# Side-chain replacements in a minibinder against a rubrerythrin domain protein

The target was a rubrerythrin diiron-binding domain-containing protein.

Target sequence: MGMPFNADEVFEMAEQIERNGGKFYRTAAKKFPAVSKVFLDLAAMEDEHLKTFANMRAELSGTELEEPVFDPNGQAQMYLRVMADGHVFDVKADPVEQLATKNTPEEVLKMAIGVERDSIAFYVGLKEAVSRKAGKDKVEDIIKEEMGHIVSLNQELQDLT

Starting binder, 63 residues: SDAKEELRRALDEMAEAIKNGDDDRADRVSVRALFLVTDNLNSGGVSKEEIDRFFELLMEFIS

Structure prediction before any mutation:
């Protein structure tokens, strides 16, 4: 099973996901000006998500900082550990380097859909581990917004074809 | 066809798990469905109806 996460560690992971997302979209907008509007809009939304998670993290108190997140079946911690080990939260994965190998807007849009998918998978696991006091409803709102990102990205991809 | 059949089964299981309050199963199958939908959007292997059904079920589950 591995060592459980506390709420501070979980929100730090979420902040890093959103920070990387903003960097990814800004880098993509610079590399592909023809589709930059969608990427800059998404980057701004990632910035708002970063603020939301940072605020939730800043509001944590003693018990929430020390004790493992509420997860009686261990399922959320299993998802978070899998995602942290090799998917969205990979401290060695620089969005700028990943984008360097993409030469068409189609390739970048497909990559972006995958990034949003991985974020949603992480946040579904996070939602199960976060109490309502700690901001479960805010995590639900962010998942809904991330689903909207996939719709927007897919529309852009369809418009290219 | 294989991806379409897999998604149909996942959506049916997701709906049943949500109806029965089986949150652990709903969580697992919702992630599986999410990957099936997103991996197949470009290939045309998933219909608009299946995408809409998935989003409706996910919103129901997380709400």
């Amino acid at each position: 099973m591995g060592m459980p996460f506390n709420a501070d560690e979980v929100f730090e992971m979420a902040e890093q996901i959103e920070r990387n997302g903003g960097k990814f979209y800004r880098t993509a907008a610079k590399k592909f000006p023809a589709v930059s509007k969608v990427f800059l809009d998404l980057a701004a939304m990632e910035d708002e998500h970063l603020k939301t998670f940072a605020n939730m993290r800043a509001e944590l108190s003693g018990t929430e900082l020390e004790e493992p997140v509420f997860d009686p079946n261990g399922q959320a911690q299993m998802y978070l550990r899998v995602m942290a080990d090799g998917h969205v939260f990979d401290v060695k994965a620089d969005p700028v380097e990943q984008l360097a190998t993409k030469n068409t807007p189609e390739e970048v849009l497909k990559m972006a859909i995958g990034v949003e998918r991985d974020s949603i998978a992480f946040y579904v696991g996070l939602k199960e581990a976060v109490s309502r006091k700690a901001g479960k409803d805010k995590v639900e709102d962010i998942i809904k917004e991330e689903m909207g990102h996939i719709v927007s990205l897919n529309q852009e991809l369809q418009d290219l074809t | 066809s294989d991806a379409k059949e897999e998604l149909r089964r996942a959506l049916d299981e997701m709906a049943e798990a949500i109806k029965n309050g089986d949150d652990d199963r709903a969580d697992r199958v919702s992630v599986r469905a999410l990957f099936l939908v997103t991996d197949n959007l470009n290939s045309g292997g998933v219909s608009k109806e299946e995408i809409d059904r998935f989003f409706e079920l996910l919103m129901e589950f997380i709400s």

All structures and binding effects were computed predictions, with nothing measured experimentally.

The binder lay against the target through helices 2 and 3. On helix 2, Leu34, Phe35 and Thr38 surrounded target Arg117, which formed a salt bridge with binder Asp39. On helix 3, Phe55, Leu58 and Met59 gathered around target Met147.

Each mutant was compared with the parent sequence, the best design up to that point. Below, residues numbered up to 63 are the binder's, and all higher numbers are the target's.

## 1. p.Asp27Leu/p.Gly45Ala

Asp27 in helix 2 rested against target Tyr79, while loop residue Gly45 had no stable contact. The mutant was a keeper, predicted to bind far better, and became the parent sequence. Leu27 retained Tyr79 and added Val124 and Gly125, whereas Ala45 stayed free. Leucine probably suited this largely nonpolar patch better than a carboxylate, although neither replacement was tested alone.

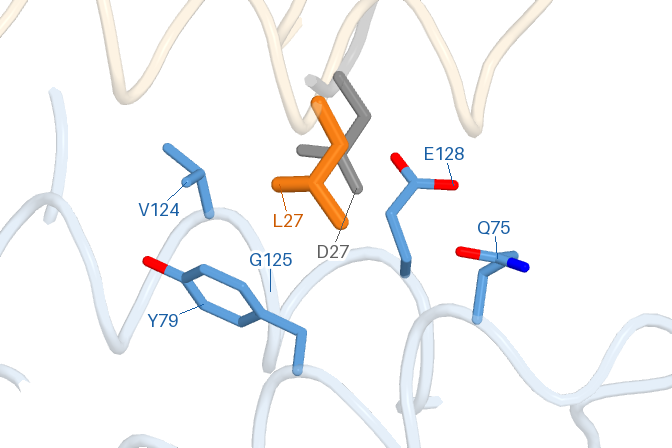
Binder p.Asp27Leu near target Tyr79, Val124 and Gly125, with the old side chain gray, the new one orange and target residues blue. Dashes in these pictures mark polar contacts in a single prediction; a bond that most other predictions lack is treated as absent in the text.

## 2. p.Val31Met/p.Phe61Gln

Val31 in helix 2 touched target Tyr79, and Phe61 in helix 3 grazed Lys127 and Glu128. Predicted binding was essentially unchanged, so the parent sequence stayed. Met31 added Ala121 and Val124, but binder Leu27 lost Val124, and Gln61 remained peripheral. Gains and losses may have cancelled.

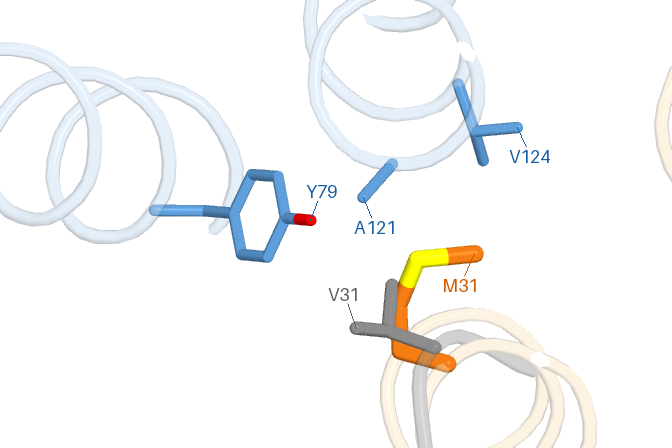
Binder p.Val31Met with target Tyr79, Ala121 and Val124.

## 3. p.Lys19Glu/p.Leu27Val

Lys19 in helix 1 had no stable contact, and Leu27 touched target Tyr79, Val124 and Gly125. Predicted binding moved upward, and both replacements were carried forward. Val27 exchanged Tyr79 for Glu128, while Glu19 stayed free. Binder Asp23, Val31 and Phe61 gained packing against Glu128, Ala121 and Lys127, respectively. The shorter valine may have allowed closer seating, though Glu19 could also have contributed.

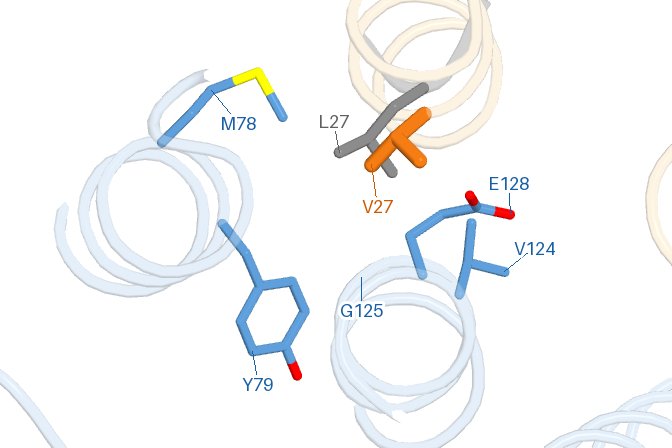
Binder p.Leu27Val with target Tyr79, Val124, Gly125 and Glu128.

## 4. p.Asp23Glu/p.Phe55Val

Asp23 in helix 2 sat against the like-charged target Glu128, and Phe55 against Met147. Modelled binding deteriorated sharply. The binder shifted, with Glu23 forming a salt bridge to Lys144 and Val55 only brushing Asn154. Losing aromatic cover over Met147 may have outweighed the new charge pair.

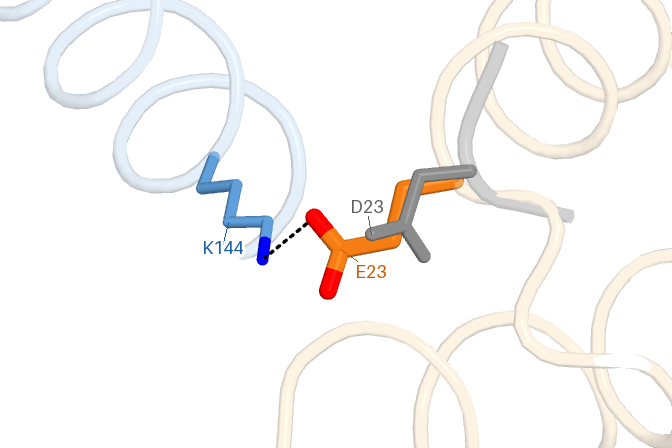
Binder p.Asp23Glu with target Lys144, the parent binder superimposed on the new pose.

## 5. p.Val27Asp/p.Leu34Lys

Val27 contacted target Val124, Gly125 and Glu128, while Leu34 lay against Arg117, Ile120 and Ala121. Adding these replacements was expected to make binding much weaker. The binder could not be placed reliably. Both put charges onto largely nonpolar surfaces, where shedding water was probably costly.

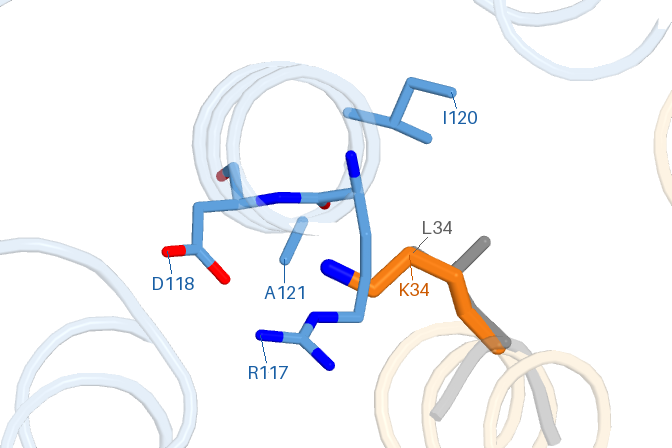
Binder p.Leu34Lys, overlaid on the parent pose, with target Arg117, Ile120 and Ala121.

## 6. p.Asp24Ser/p.Val27Tyr

Asp24 in helix 2 hydrogen-bonded to target Asn73 and touched Gln75, while Val27 occupied the Val124 patch. The computed consequence for complex formation was a loss. Ser24 only skimmed Gln75, and Tyr27 reached Tyr79 but left Glu128. Binder Phe61 also lost its contacts with Lys127. The missing Asn73 hydrogen bond or the bulky ring could have been responsible.

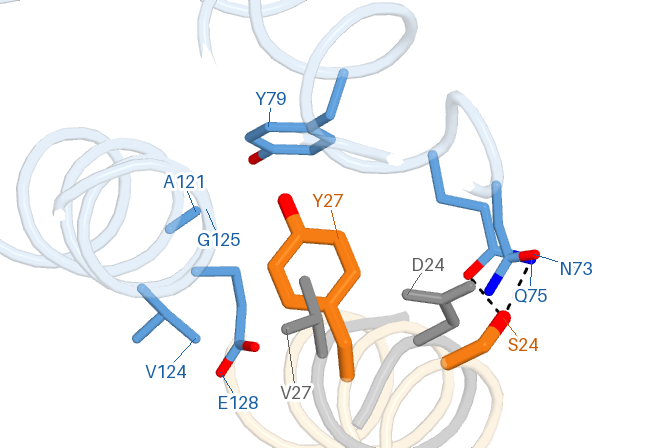
Binder p.Asp24Ser/p.Val27Tyr with target Asn73, Gln75, Tyr79 and Val124.

## 7. p.Val27Phe/p.Thr38Gln

Val27 sat on the target's Val124 patch, and Thr38 touched Ile113 and Arg117. The mutant was dropped, being predicted to bind far worse. In a shifted pose, Phe27 merely grazed Lys144 and Met147, and Gln38 had no lasting partner. The larger side chains may not have fitted the original arrangement.

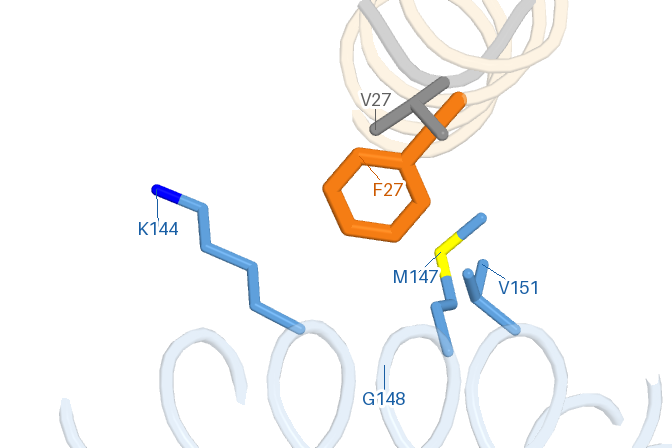
Binder p.Val27Phe with target Lys144 and Met147, the parent binder superimposed on the new pose.

## 8. p.Phe35Asp/p.Ile62Leu

Phe35 leaned on target Arg117, while Ile62 in helix 3 nestled among Lys127, Glu140, Ile143 and Lys144. In predicted binding, the mutant was severely impaired. No dependable pose emerged. Removing the ring from Arg117 or altering the branching at position 62 may have disrupted packing.

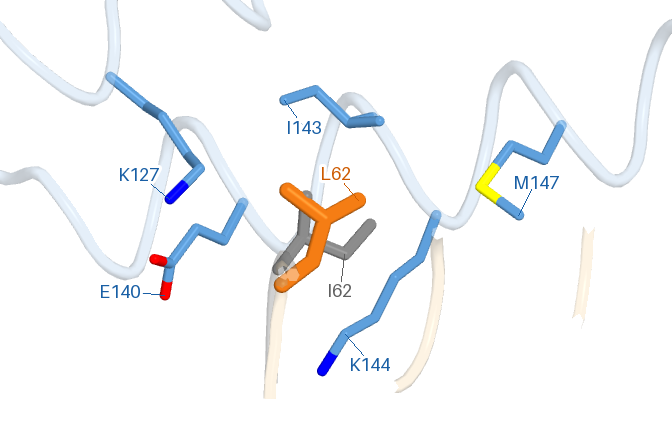
Binder p.Ile62Leu, overlaid on the parent pose, with target Lys127, Glu140, Ile143 and Lys144.

## 9. p.Asp23Glu/p.Phe61Leu

Asp23 adjoined target Glu128. Phe61 touched Val124, Lys127 and Glu128, with a backbone hydrogen bond to Lys127. The direction of computed binding was steeply downward. Glu23 remained near Glu128, Leu61 made only glancing contact, and binder Ile62 lost Glu140. The mutant probably gave up aromatic packing without relieving the charge repulsion.

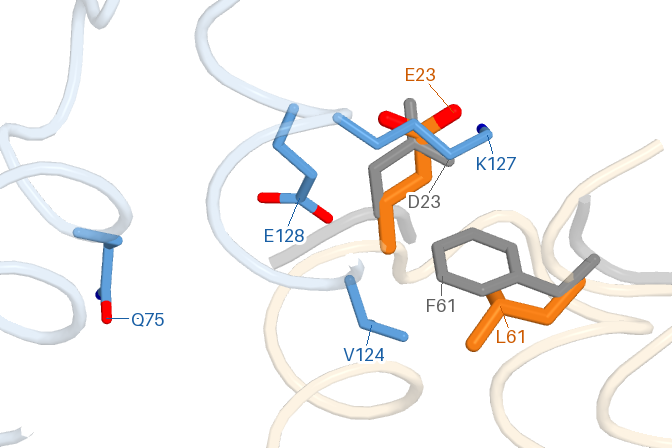
Binder p.Asp23Glu/p.Phe61Leu with target Val124, Lys127 and Glu128.

## 10. p.Asp24Thr/p.Ile62Arg

Asp24 engaged target Asn73 and Gln75, and Ile62 filled the site around Ile143. Predicted binding deteriorated greatly. The binder's placement was uncertain, but arginine plausibly suited a partly nonpolar site flanked by Lys127 and Lys144 poorly. Thr24 may also have forfeited the Asn73 hydrogen bond.

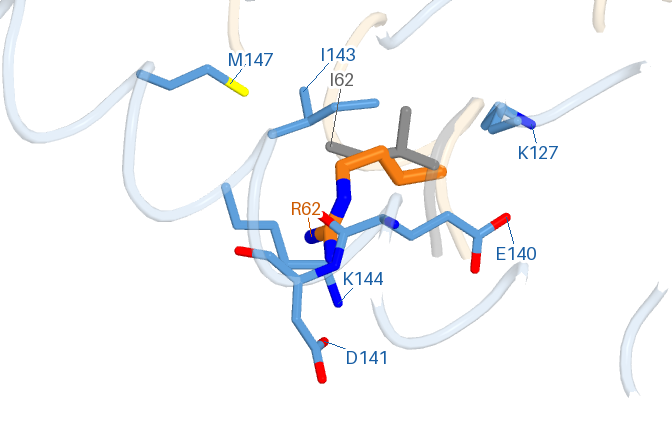
Binder p.Ile62Arg, overlaid on the parent pose, with target Lys127, Glu140, Ile143 and Lys144.

## 11. p.Asp23Lys/p.Ile62His

Asp23 touched target Glu128, and Ile62 sat against Ile143 and its neighbors. The modelled effect on complex formation was a large loss. The binder moved, leaving Lys23 without a stable partner and His62 against Lys144 and Gly148. Losing the isoleucine's fit may have masked any benefit from reversing the charge at position 23.

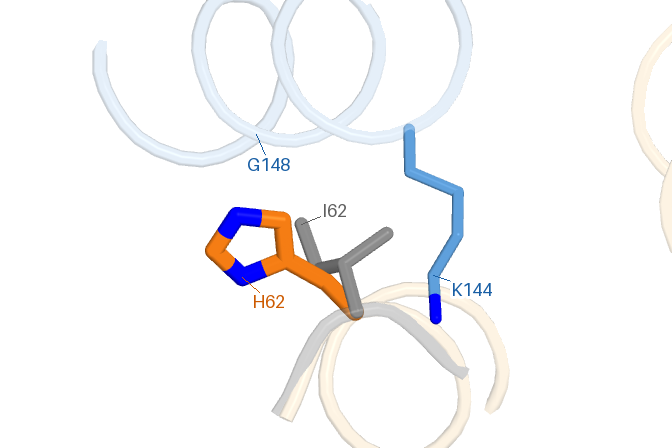
Binder p.Ile62His with target Lys144 and Gly148, the parent binder superimposed on the new pose.

## 12. p.Asp23His/p.Ser63Trp

Asp23 lay against target Glu128, while the terminal Ser63 had no stable contact. These replacements were expected to weaken binding considerably. His23 only brushed Lys144, and Trp63 found no partner. Binder Val27 lost Val124 and Leu41 lost Asn154, although Phe55 gained Ile150 and Val151. These scattered changes did not clearly explain the result.

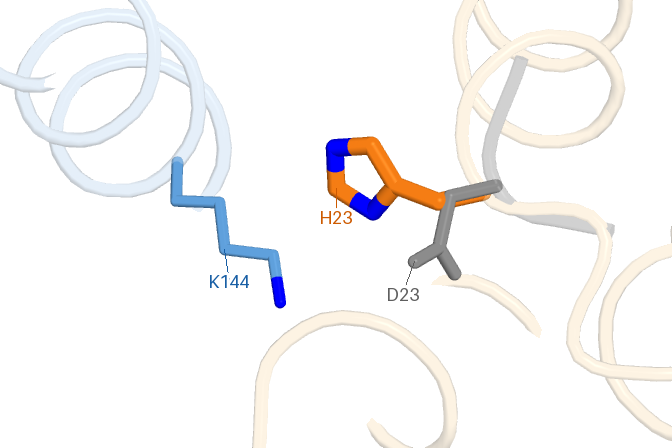
Binder p.Asp23His with target Lys144, the parent binder superimposed on the new pose.

## 13. p.Phe35His/p.Phe61Glu

Phe35 covered target Arg117, and Phe61 touched Val124, Lys127 and Glu128. Predicted to bind far worse, the mutant was discarded. It had no reliable bound arrangement. Losing both hydrophobic rings probably cost packing, and Glu61 may have been repelled by Glu128.

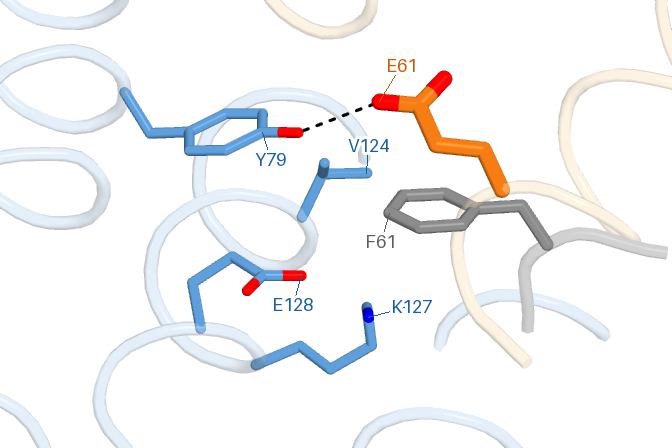
Binder p.Phe61Glu with target Val124, Lys127 and Glu128.

## 14. p.Ala10Leu/p.Asp23Arg

Ala10 in helix 1 had no stable contact, and Asp23 faced target Glu128. Predicted binding was improved, and the mutant became the parent sequence. Arg23 packed against Glu128 and formed a salt bridge with it, despite the nearby positive Lys127. Binder Ile62 lost Glu140. Turning repulsion into attraction was the likeliest explanation, although Leu10, still off the interface, could have helped indirectly.

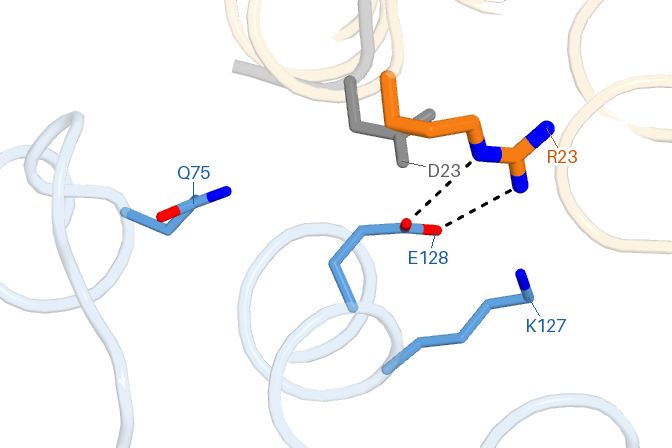
Binder p.Asp23Arg with target Gln75, Lys127 and Glu128.

## 15. p.Val27Trp/p.Leu34Met

Val27 now touched target Val124 and Glu128, and Leu34 touched Arg117, Ile120 and Ala121. Computed binding moved sharply downward. Met34 kept the same partners, while Trp27 spread over Gln75, Ala76, Tyr79, Val124 and Gly125 but left Glu128. Despite this broader footprint, the ring was perhaps too large for good seating, and the flexible methionine may have added a cost.

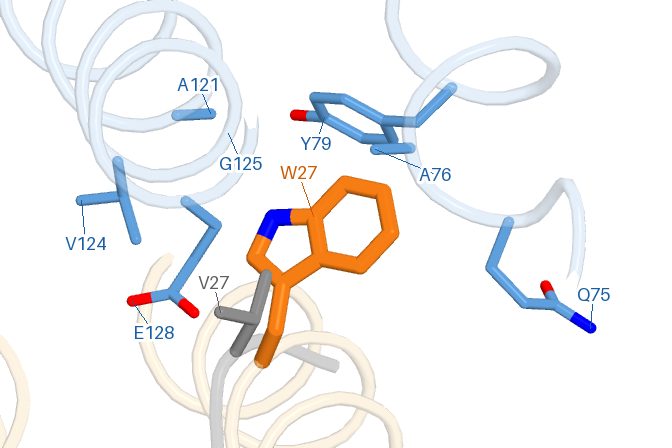
Binder p.Val27Trp with target Gln75, Ala76, Tyr79, Val124 and Gly125.

## 16. p.Leu41His/p.Met59Leu

Loop residue Leu41 touched target Ile113 and Asn154, while Met59 touched Lys144 and Met147. Binding was predicted to deteriorate markedly. His41 hydrogen-bonded to Asn154 but left Ile113, and binder Asn42 lost its hydrogen bond to Gln158. Leu59 retained both partners. The new bond probably failed to repay the loop's losses, though poorer fit at position 59 remained possible.

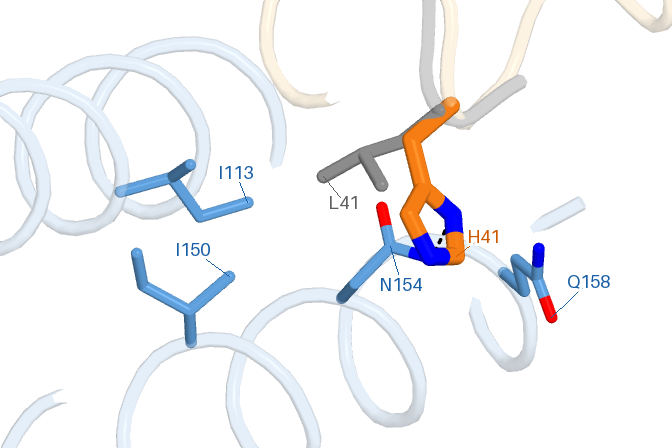
Binder p.Leu41His with target Ile113, Asn154 and Gln158.

## 17. p.Asn42His/p.Leu58Asp

Loop residue Asn42 hydrogen-bonded to target Asn154 and Gln158, and Leu58 rested on Met147. The predicted consequence for complex formation was a heavy loss. No trustworthy pose was obtained. A carboxylate beside nonpolar Met147 was probably unfavorable, and histidine may not have reproduced the asparagine's bonds.

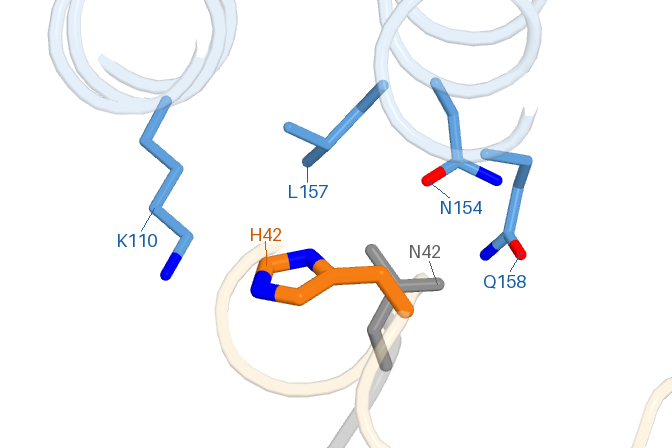
Binder p.Asn42His with target Asn154, Leu157 and Gln158.

## The final design

Mutant 14 was the best overall, with predicted binding far better than the start and a confidently modelled interface. Relative to the start, it carried p.Ala10Leu/p.Lys19Glu/p.Asp23Arg/p.Asp27Val/p.Gly45Ala.

Final sequence: SDAKEELRRLLDEMAEAIENGDRDRAVRVSVRALFLVTDNLNSGAVSKEEIDRFFELLMEFIS

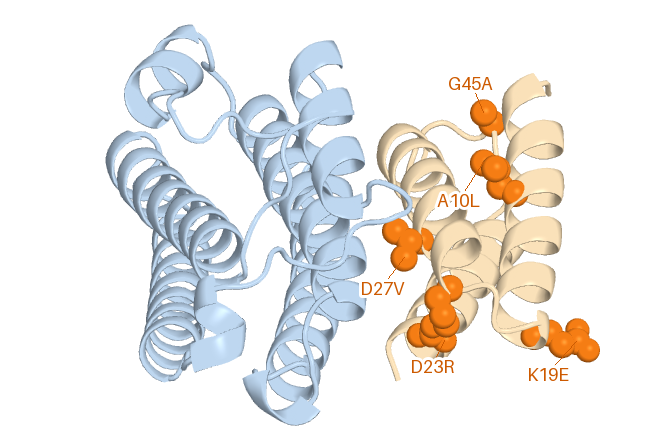
The whole final complex, with the target pale blue, the binder pale orange and side chains that differ from the start as orange spheres.

## What this target wants from a binder

Because replacements came in pairs, preferences at single positions remained inferences. On helix 2, the predictions favored a compact hydrophobic residue at position 27 against target Val124, and arginine at 23 opposite Glu128. They also favored keeping Asp24 for its hydrogen bond to Asn73, and Leu34, Phe35 and Thr38 around Arg117. The salt-bridging Asp39 was never varied.

In the loop, the favored residues were hydrophobic Leu41 against target Ile113 and polar Asn42 bonding to Asn154 and Gln158. On helix 3, they were nonpolar Phe55, Leu58 and Met59 around Met147, aromatic Phe61 over Val124 and Glu128, and branched Ile62 beside Ile143.

The predictions disfavored mutants with an acid at binder position 23, an aromatic ring at 27, a charge at 27, 34, 35, 58 or 61, or any tested substitute for Ile62. An extra salt bridge or a wider footprint brought no predicted gain when existing packing was disrupted as well.